Substitution series of a minibinder against a DUF6879 domain-containing protein

The target was a DUF6879 domain-containing protein from Actinomycetes.

Target sequence: MLLAGDDWRRAFDAMEYEAWRLETLPVYRVPQEEDAIRRFLAGEPVTRQATQPWFDRVQAYVASGRSVGRVHIVTQPLSDYLRFEFDHYRHNVEAGEAVRVLDVTNRPNPLDGVQDFWMFDRSRIVLMHYEADGTQVSREVYGGDPEPFREYQRIALAESVPFEEYVKGLDA

Starting binder sequence: SKKEEDEKKMKKIDDLLTDADFASGRYIADTDEQMERLAKAAASGAGSSEDAKEAERMIAGMAKQAGMEVEEFRRLLKKVFERR

A model of the two together, with the target as the first chain:
Amino acid sequence: MLLAGDDWRRAFDAMEYEAWRLETLPVYRVPQEEDAIRRFLAGEPVTRQATQPWFDRVQAYVASGRSVGRVHIVTQPLSDYLRFEFDHYRHNVEAGEAVRVLDVTNRPNPLDGVQDFWMFDRSRIVLMHYEADGTQVSREVYGGDPEPFREYQRIALAESVPFEEYVKGLDA
Amino acid sequence: SKKEEDEKKMKKIDDLLTDADFASGRYIADTDEQMERLAKAAASGAGSSEDAKEAERMIAGMAKQAGMEVEEFRRLLKKVFERR
């Protein structure tokens, strides 16, 4: 079953305690971000506030005792997209999102071959499908056994570091 | 019917405008100003300003994401904004 629009929003609203994401790609092509990325790379001010709808929803979920988190698997050097995204991950963290980074530059990727997904309440899996250029194709409800995805989450959390710790290490 | 097809496509466009980037957790520019620029581009067509060029690039990208031809996307986008 494919999810879009209000059905996608309702997947988040229906969670009891956790929404969790694995991000595996170096680039995501989001049309709404393209101007902001271009300005960022040109050294121009991004004069508008970071997008509040996602941050507002994360704040509301966290205020109600629910959690939102993600692990982003990266390989250095960071792509231009990741440099842009990491510049803004501080807003995600400020909203209460648990953002972590799994750097696989100098180690085997413990989640090699695993695709992007969201997992709700450790039980409802939505597979995130992308074209090679990072354009989102679809969101698919996974009808199988969630246990492998719980294991992917466990590995990702065990092997990653908090975003703030990661970026501090980049400056060193 | 044509009207029913258009309504389904308009719903898809509305989803892209409202929650397309929701679950990605990606940075999104000031959506009010971005929506203003999109609405203007949909209503009047191409302009020469940097804001107009930016809106045209976004329209092309969103049309691709929606699986629509650019001119069909633009026509329906105009109708979506007229409802909002």

All structures and outcomes reported here came from computed predictions of the interface, not from measurements.

In design 1, the p.Arg26Lys/p.Met58Arg change seemed to hurt predicted binding relative to the starting binder. Binder loop residue Arg26 had formed salt bridges with target Glu23 and Glu85 and a hydrogen bond to target Tyr81, while Met58, in binder helix 3, had rested against target Pro31 and Gln32. The variant could not be placed reliably, and neither substitution could be blamed individually.

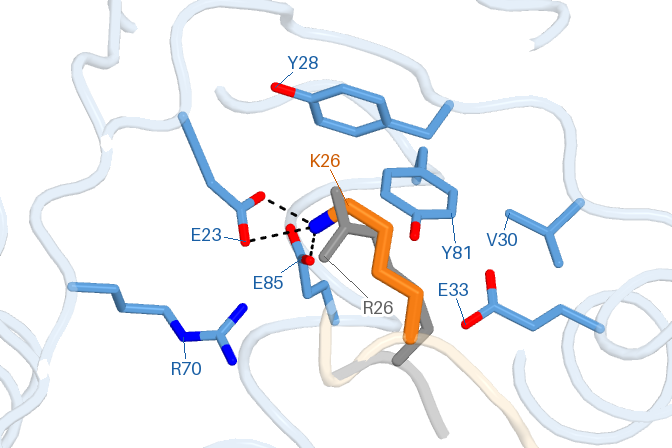
Binder p.Arg26Lys near target Glu23, Tyr81 and Glu85, with the old side chain gray, the new one orange and target residues blue. Each close-up shows one of several predicted models, with close polar atoms joined by dashes; the discussion ignores those that don't recur across predictions.

In design 2, the p.Tyr27Gln/p.Gln65Tyr variant's modelled engagement with the target faded. Binder loop residue Tyr27 had made a backbone hydrogen bond to target Glu33, and Gln65, in binder helix 3, had only grazed target Pro31 and Gln136. No dependable arrangement of the complex emerged, leaving the decline unexplained.

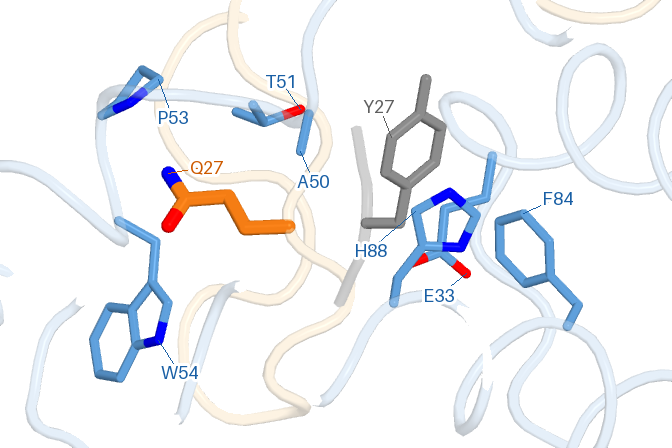
Binder p.Tyr27Gln, overlaid on the earlier pose, near target Glu33, Thr51 and Trp54.

Design 3, p.Phe22Asn, left predicted affinity about as it was. Phe22, in binder helix 1, had lain against target Trp8, Arg9, Phe12, Trp54 and Arg57, whereas the small, polar asparagine scarcely reached Trp8. The binder shifted and its Met62 met target Gln32, which may have offset the lost aromatic packing.

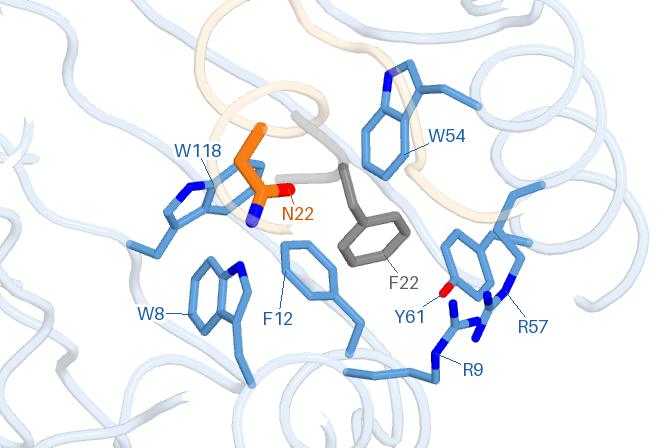
Binder p.Phe22Asn near target Trp8, Arg9, Phe12 and Trp54.

When the binder took on p.Tyr27Gly/p.Asp30Leu in design 4, its predicted engagement was enhanced, and this became the current lead. In the binder loop, Gly27 lost the backbone hydrogen bond to target Glu33 and only brushed target Ala50, Thr51 and Trp54. Binder Leu30 packed against target Gln32, where aspartate had merely skimmed target Gln49. Glycine's flexibility or leucine's nonpolar surface may have helped the loop settle, but their effects were not separated.

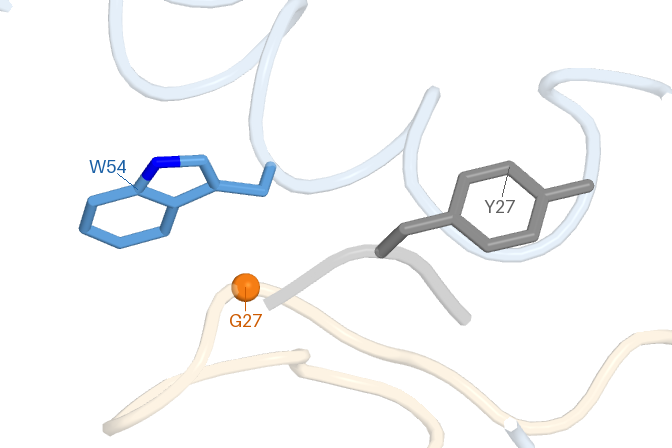
Binder p.Tyr27Gly near target Trp54, with the earlier binder overlaid on the variant's pose.

In design 5, p.Gly25Asp appeared to help modelled binding and was carried forward. Binder loop residue Gly25 had made only marginal contact with target Arg21 and Trp118. Aspartate formed salt bridges with target Arg21 and Arg139, hydrogen bonds to target Trp118 and Gln136, and a backbone hydrogen bond to target Arg70. Its carboxylate probably complemented a cluster of positive charges and hydrogen-bond donors that glycine had left unused.

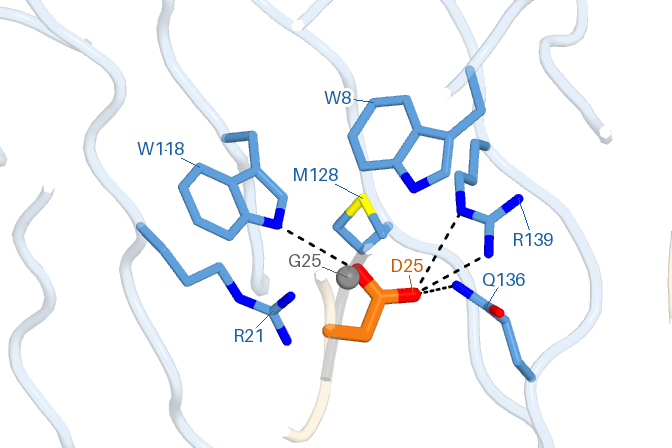
Binder p.Gly25Asp near target Arg21, Trp118, Gln136 and Arg139.

In design 6, the p.Asp25Glu/p.Gln34Lys variant's computed engagement remained steady, and the current lead was retained. Binder Glu25 kept the salt bridge to target Arg21 and gained a hydrogen bond to target Trp8, but lost the links to target Arg139 and Gln136. In binder helix 2, Lys34 had no lasting partner, where glutamine had lightly touched target Gln32. Preserving the negative charge at position 25 may have sufficed.

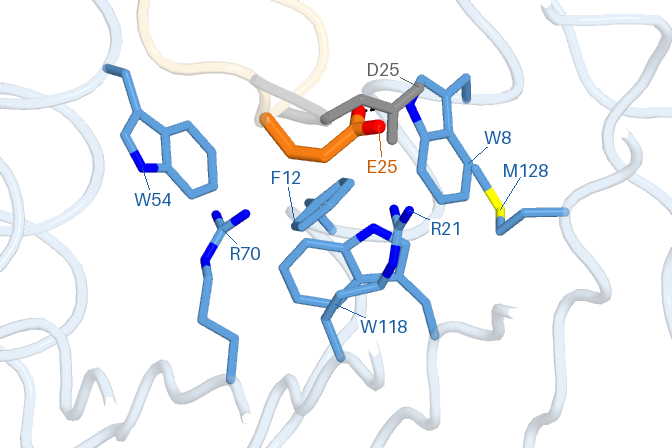
Binder p.Asp25Glu near target Trp8, Arg21, Arg70 and Trp118.

Design 7, p.Thr18Asn, made little difference to predicted affinity. Thr18, in binder helix 1, had sat against target Gly5, whereas asparagine made only glancing contact with target Gly5 and Asp6. Binder Asp19 picked up packing against target Ala4, suggesting an exchange of minor contacts.

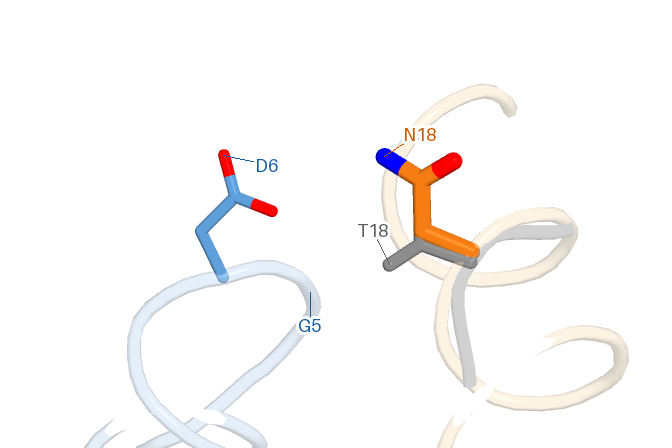
Binder p.Thr18Asn near target Gly5 and Asp6.

With p.Asp21Gln in design 8, the binder's engagement was predicted to be enhanced, and the variant became the current lead. Asp21, in binder helix 1, had hardly touched target Pro53 and Arg57, and glutamine had no persistent contact, so direct interactions did not explain the gain. Binder Asp19 newly packed against target Arg139, and removing a nearby negative charge may have acted indirectly.

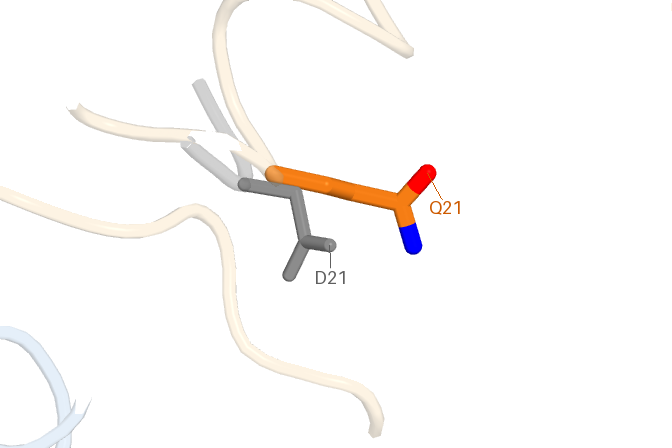
Binder p.Asp21Gln, with no target residue close enough to be drawn.

In design 9, the p.Gln34Tyr change seemed to harm predicted binding. Gln34, in binder helix 2, had hydrogen-bonded to the backbone of target Gln32, whereas tyrosine only grazed target Asp35. The bulky ring presumably could not reproduce the flexible amide's bond. Packing between binder Asp19 and target Arg139 also disappeared.

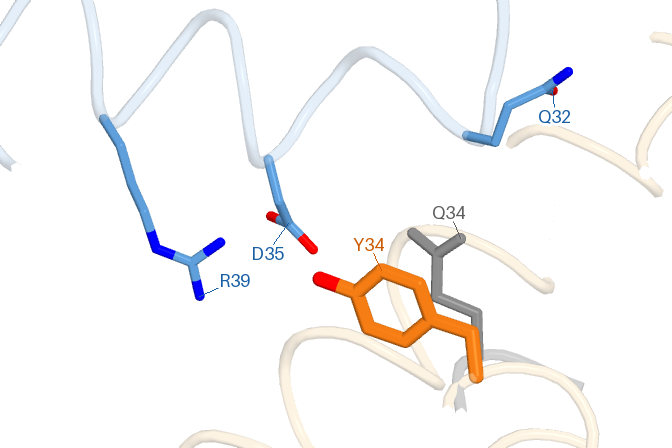
Binder p.Gln34Tyr near target Gln32, Asp35 and Arg39.

In design 10, the p.Phe22His variant's modelled engagement held steady. Binder His22 retained packing against target Arg9 and a backbone hydrogen bond to target Arg57, but gave up packing against target Trp8, Phe12 and Arg57. As with asparagine earlier, the result suggested that phenylalanine contributed less than its extensive contacts implied.

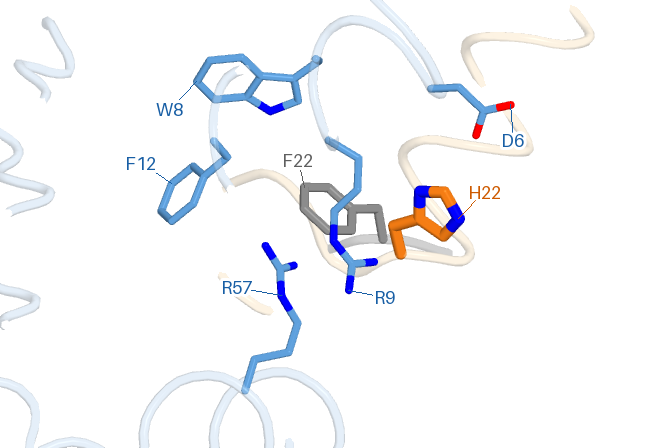
Binder p.Phe22His near target Trp8, Arg9, Phe12 and Arg57.

Design 11, p.Ala20Phe/p.Ala29Gly, weakened predicted affinity. Phe20, in binder helix 1, lay against target Pro31 and Gln32, where alanine had scarcely reached Gln32. In the binder loop, Gly29 kept the main-chain hydrogen bond with target Ala50 but lost packing against target Pro53, and binder Asp19 no longer packed against target Arg139. A looser loop or crowding by the new ring could have been responsible.

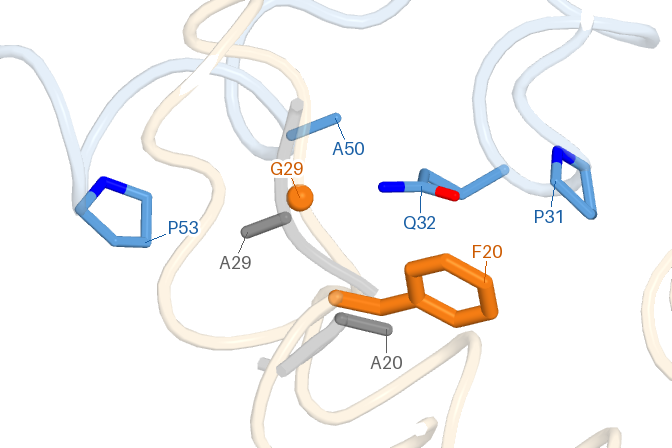
Binder p.Ala20Phe/p.Ala29Gly near target Pro31, Gln32, Ala50 and Pro53.

When the binder acquired p.Met58Trp/p.Met62Tyr in design 12, its computed engagement was preserved. In binder helix 3, Trp58 and Tyr62 maintained the methionines' packing against target Gln32 and Pro31, respectively, and added hydrogen bonds to target Asp35 and Gln32. These bonds brought no evident benefit, perhaps because they merely replaced bonds to water.

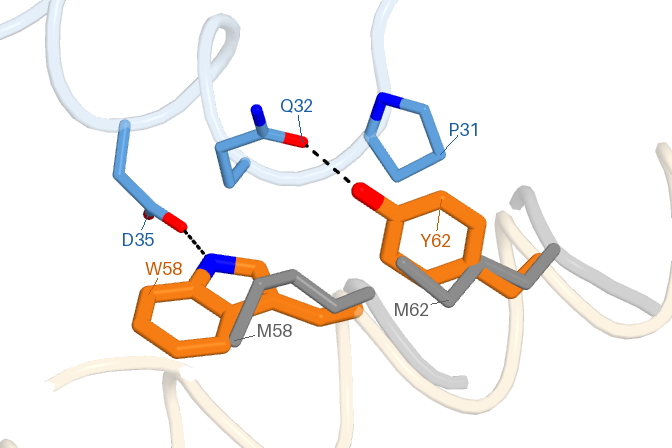
Binder p.Met58Trp/p.Met62Tyr near target Pro31, Gln32 and Asp35.

In design 13, p.Arg26His seemed to do little to predicted binding. Binder His26 replaced the salt bridges to target Glu23 and Glu85 with hydrogen bonds, stayed against target Tyr28 and made a backbone hydrogen bond to target His88, while losing target Val30 and Tyr81. Arginine had lain close to target Arg21 and Arg70, so reduced repulsion may have balanced the lost attraction.

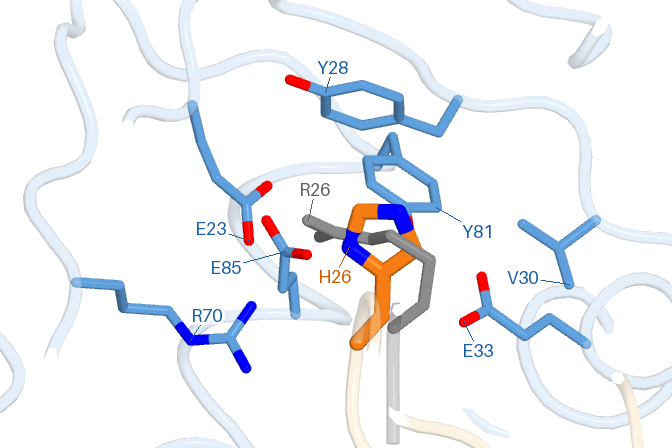
Binder p.Arg26His near target Glu23, Tyr28, Arg70 and Glu85.

In design 14, the p.Lys64Asn variant's predicted engagement stayed level. Lys64, in binder helix 3, had formed salt bridges with target Glu131 and Asp133, whereas asparagine only brushed target Arg29 and Thr135. Binder Met58 gained contact with target Pro31. The ion pairs with this target loop probably added little, as is common when water screens charges.

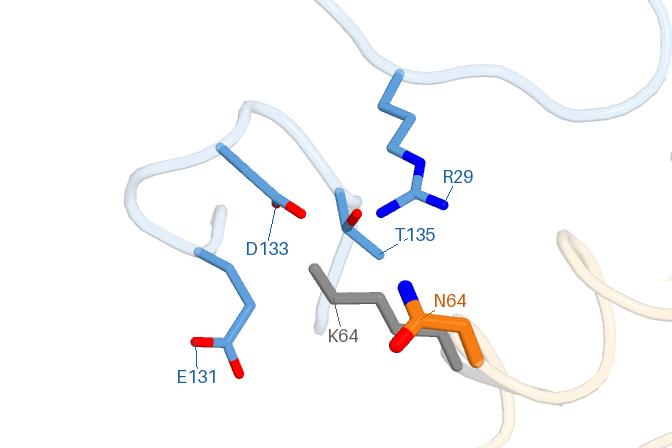
Binder p.Lys64Asn near target Arg29, Glu131, Asp133 and Thr135.

Design 15, p.Asp19His/p.Thr31Leu, greatly weakened predicted affinity. Asp19, in binder helix 1, had formed a salt bridge with target Arg139 and a hydrogen bond to the backbone of target Gly5. Binder loop residue Thr31 had rested against target Gln49 and Ala50. Losing the charge or enlarging the loop residue might have disrupted these contacts, but the variant had no reliable placement from which to judge.

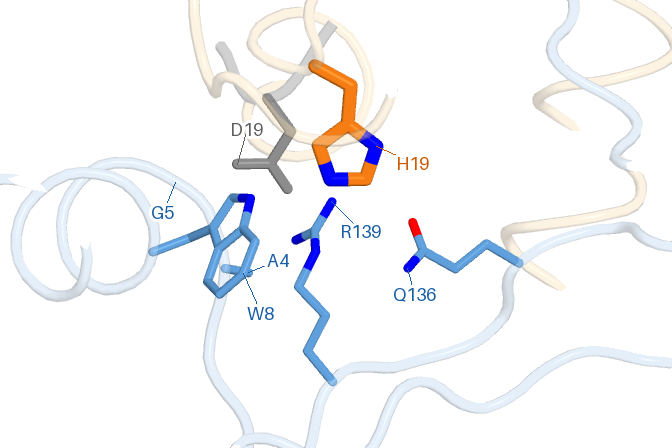
Binder p.Asp19His, overlaid on the earlier pose, near target Ala4, Gly5 and Arg139.

With p.Phe22Tyr/p.Arg26Lys in design 16, the binder's modelled engagement was maintained. Binder Tyr22 lost contact with target Trp8 but hydrogen-bonded to target Asp13. Binder Lys26 kept the salt bridges to target Glu23 and Glu85, although binder Asp25 lost its bonds to target Arg21 and Trp118. Lysine's acceptability here hinted that p.Met58Arg had harmed design 1, but the backgrounds and accompanying substitutions differed.

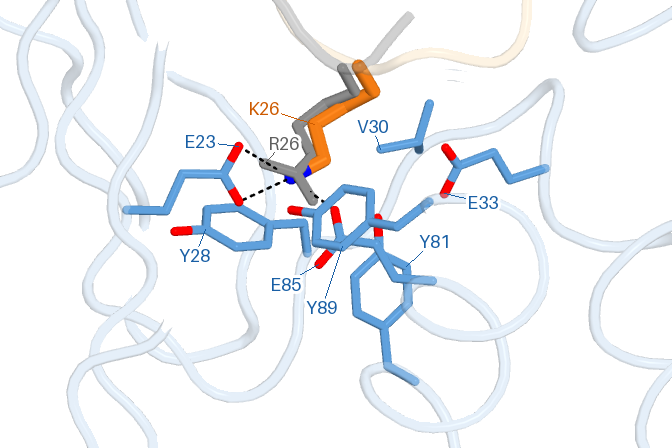
Binder p.Arg26Lys near target Glu23, Tyr28 and Glu85.

In design 17, p.Glu54Met appeared to have no clear effect on computed binding. Glu54, in binder helix 3, had paired with target Arg39 while lying against the similarly charged target Asp35. Methionine kept only the packing against Asp35, so the loss of an attraction and a repulsion may have cancelled out.

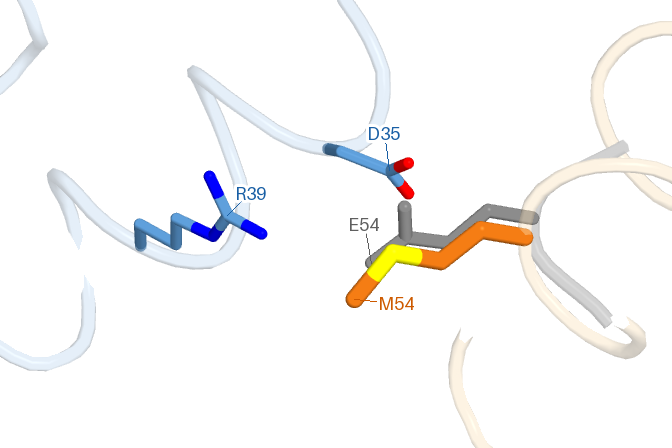
Binder p.Glu54Met near target Asp35 and Arg39.

In design 18, the p.Asp19Met/p.Asp25Val variant's predicted engagement faded sharply. Binder Met19 still lay against target Gly5 and Arg139, and binder Val25 against target Arg21 and Trp118. However, the salt bridges to both arginines were gone, as were the hydrogen bonds to target Gly5, Trp118 and Gln136. Nonpolar contact apparently could not replace the carboxylates, although each substitution's share was unresolved.

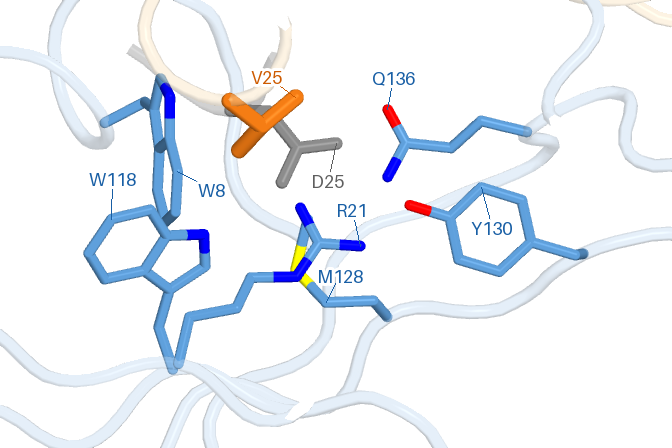
Binder p.Asp25Val near target Arg21, Trp118 and Gln136.

The best design overall was design 8, which carried p.Asp21Gln/p.Gly25Asp/p.Tyr27Gly/p.Asp30Leu. It ranked far above the starting binder, and its interface was predicted with confidence.

Final binder sequence: SKKEEDEKKMKKIDDLLTDAQFASDRGIALTDEQMERLAKAAASGAGSSEDAKEAERMIAGMAKQAGMEVEEFRRLLKKVFERR

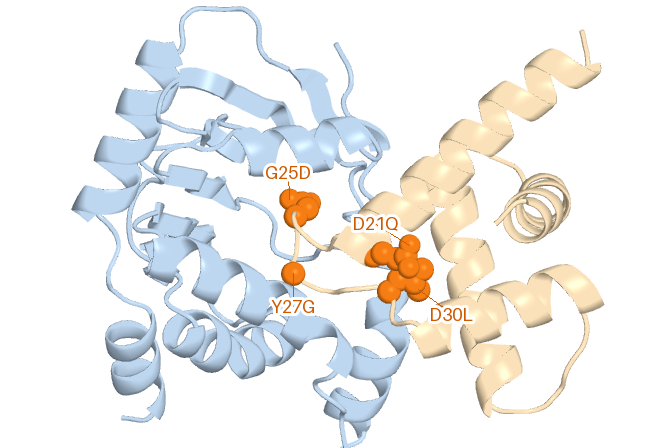
The final complex, with the target pale blue, the binder pale orange and side chains that differ from the start as orange spheres.

Taken together, the predictions favored an acidic residue at binder position 25, facing target Arg21 and Trp118, and probably aspartate at binder position 19, facing target Arg139. Binder position 26 accepted arginine, histidine or, in one pairing, lysine, each able to bond with target Glu23 and Glu85. Elsewhere in the binder, they favored Gln21, the combination of Gly27 and Leu30, and Gln34 reaching the backbone of target Gln32. Binder positions 18, 22, 54 and 64 tolerated the replacements tried, and positions 58 and 62 accepted aromatic side chains together. The predictions argued against tyrosine at binder position 34, Phe20 combined with Gly29, and the pairs Lys26 with Arg58 and Gln27 with Tyr65 in the starting binder. They most strongly disfavored the paired substitutions that removed binder Asp19, including one that made both acidic positions nonpolar.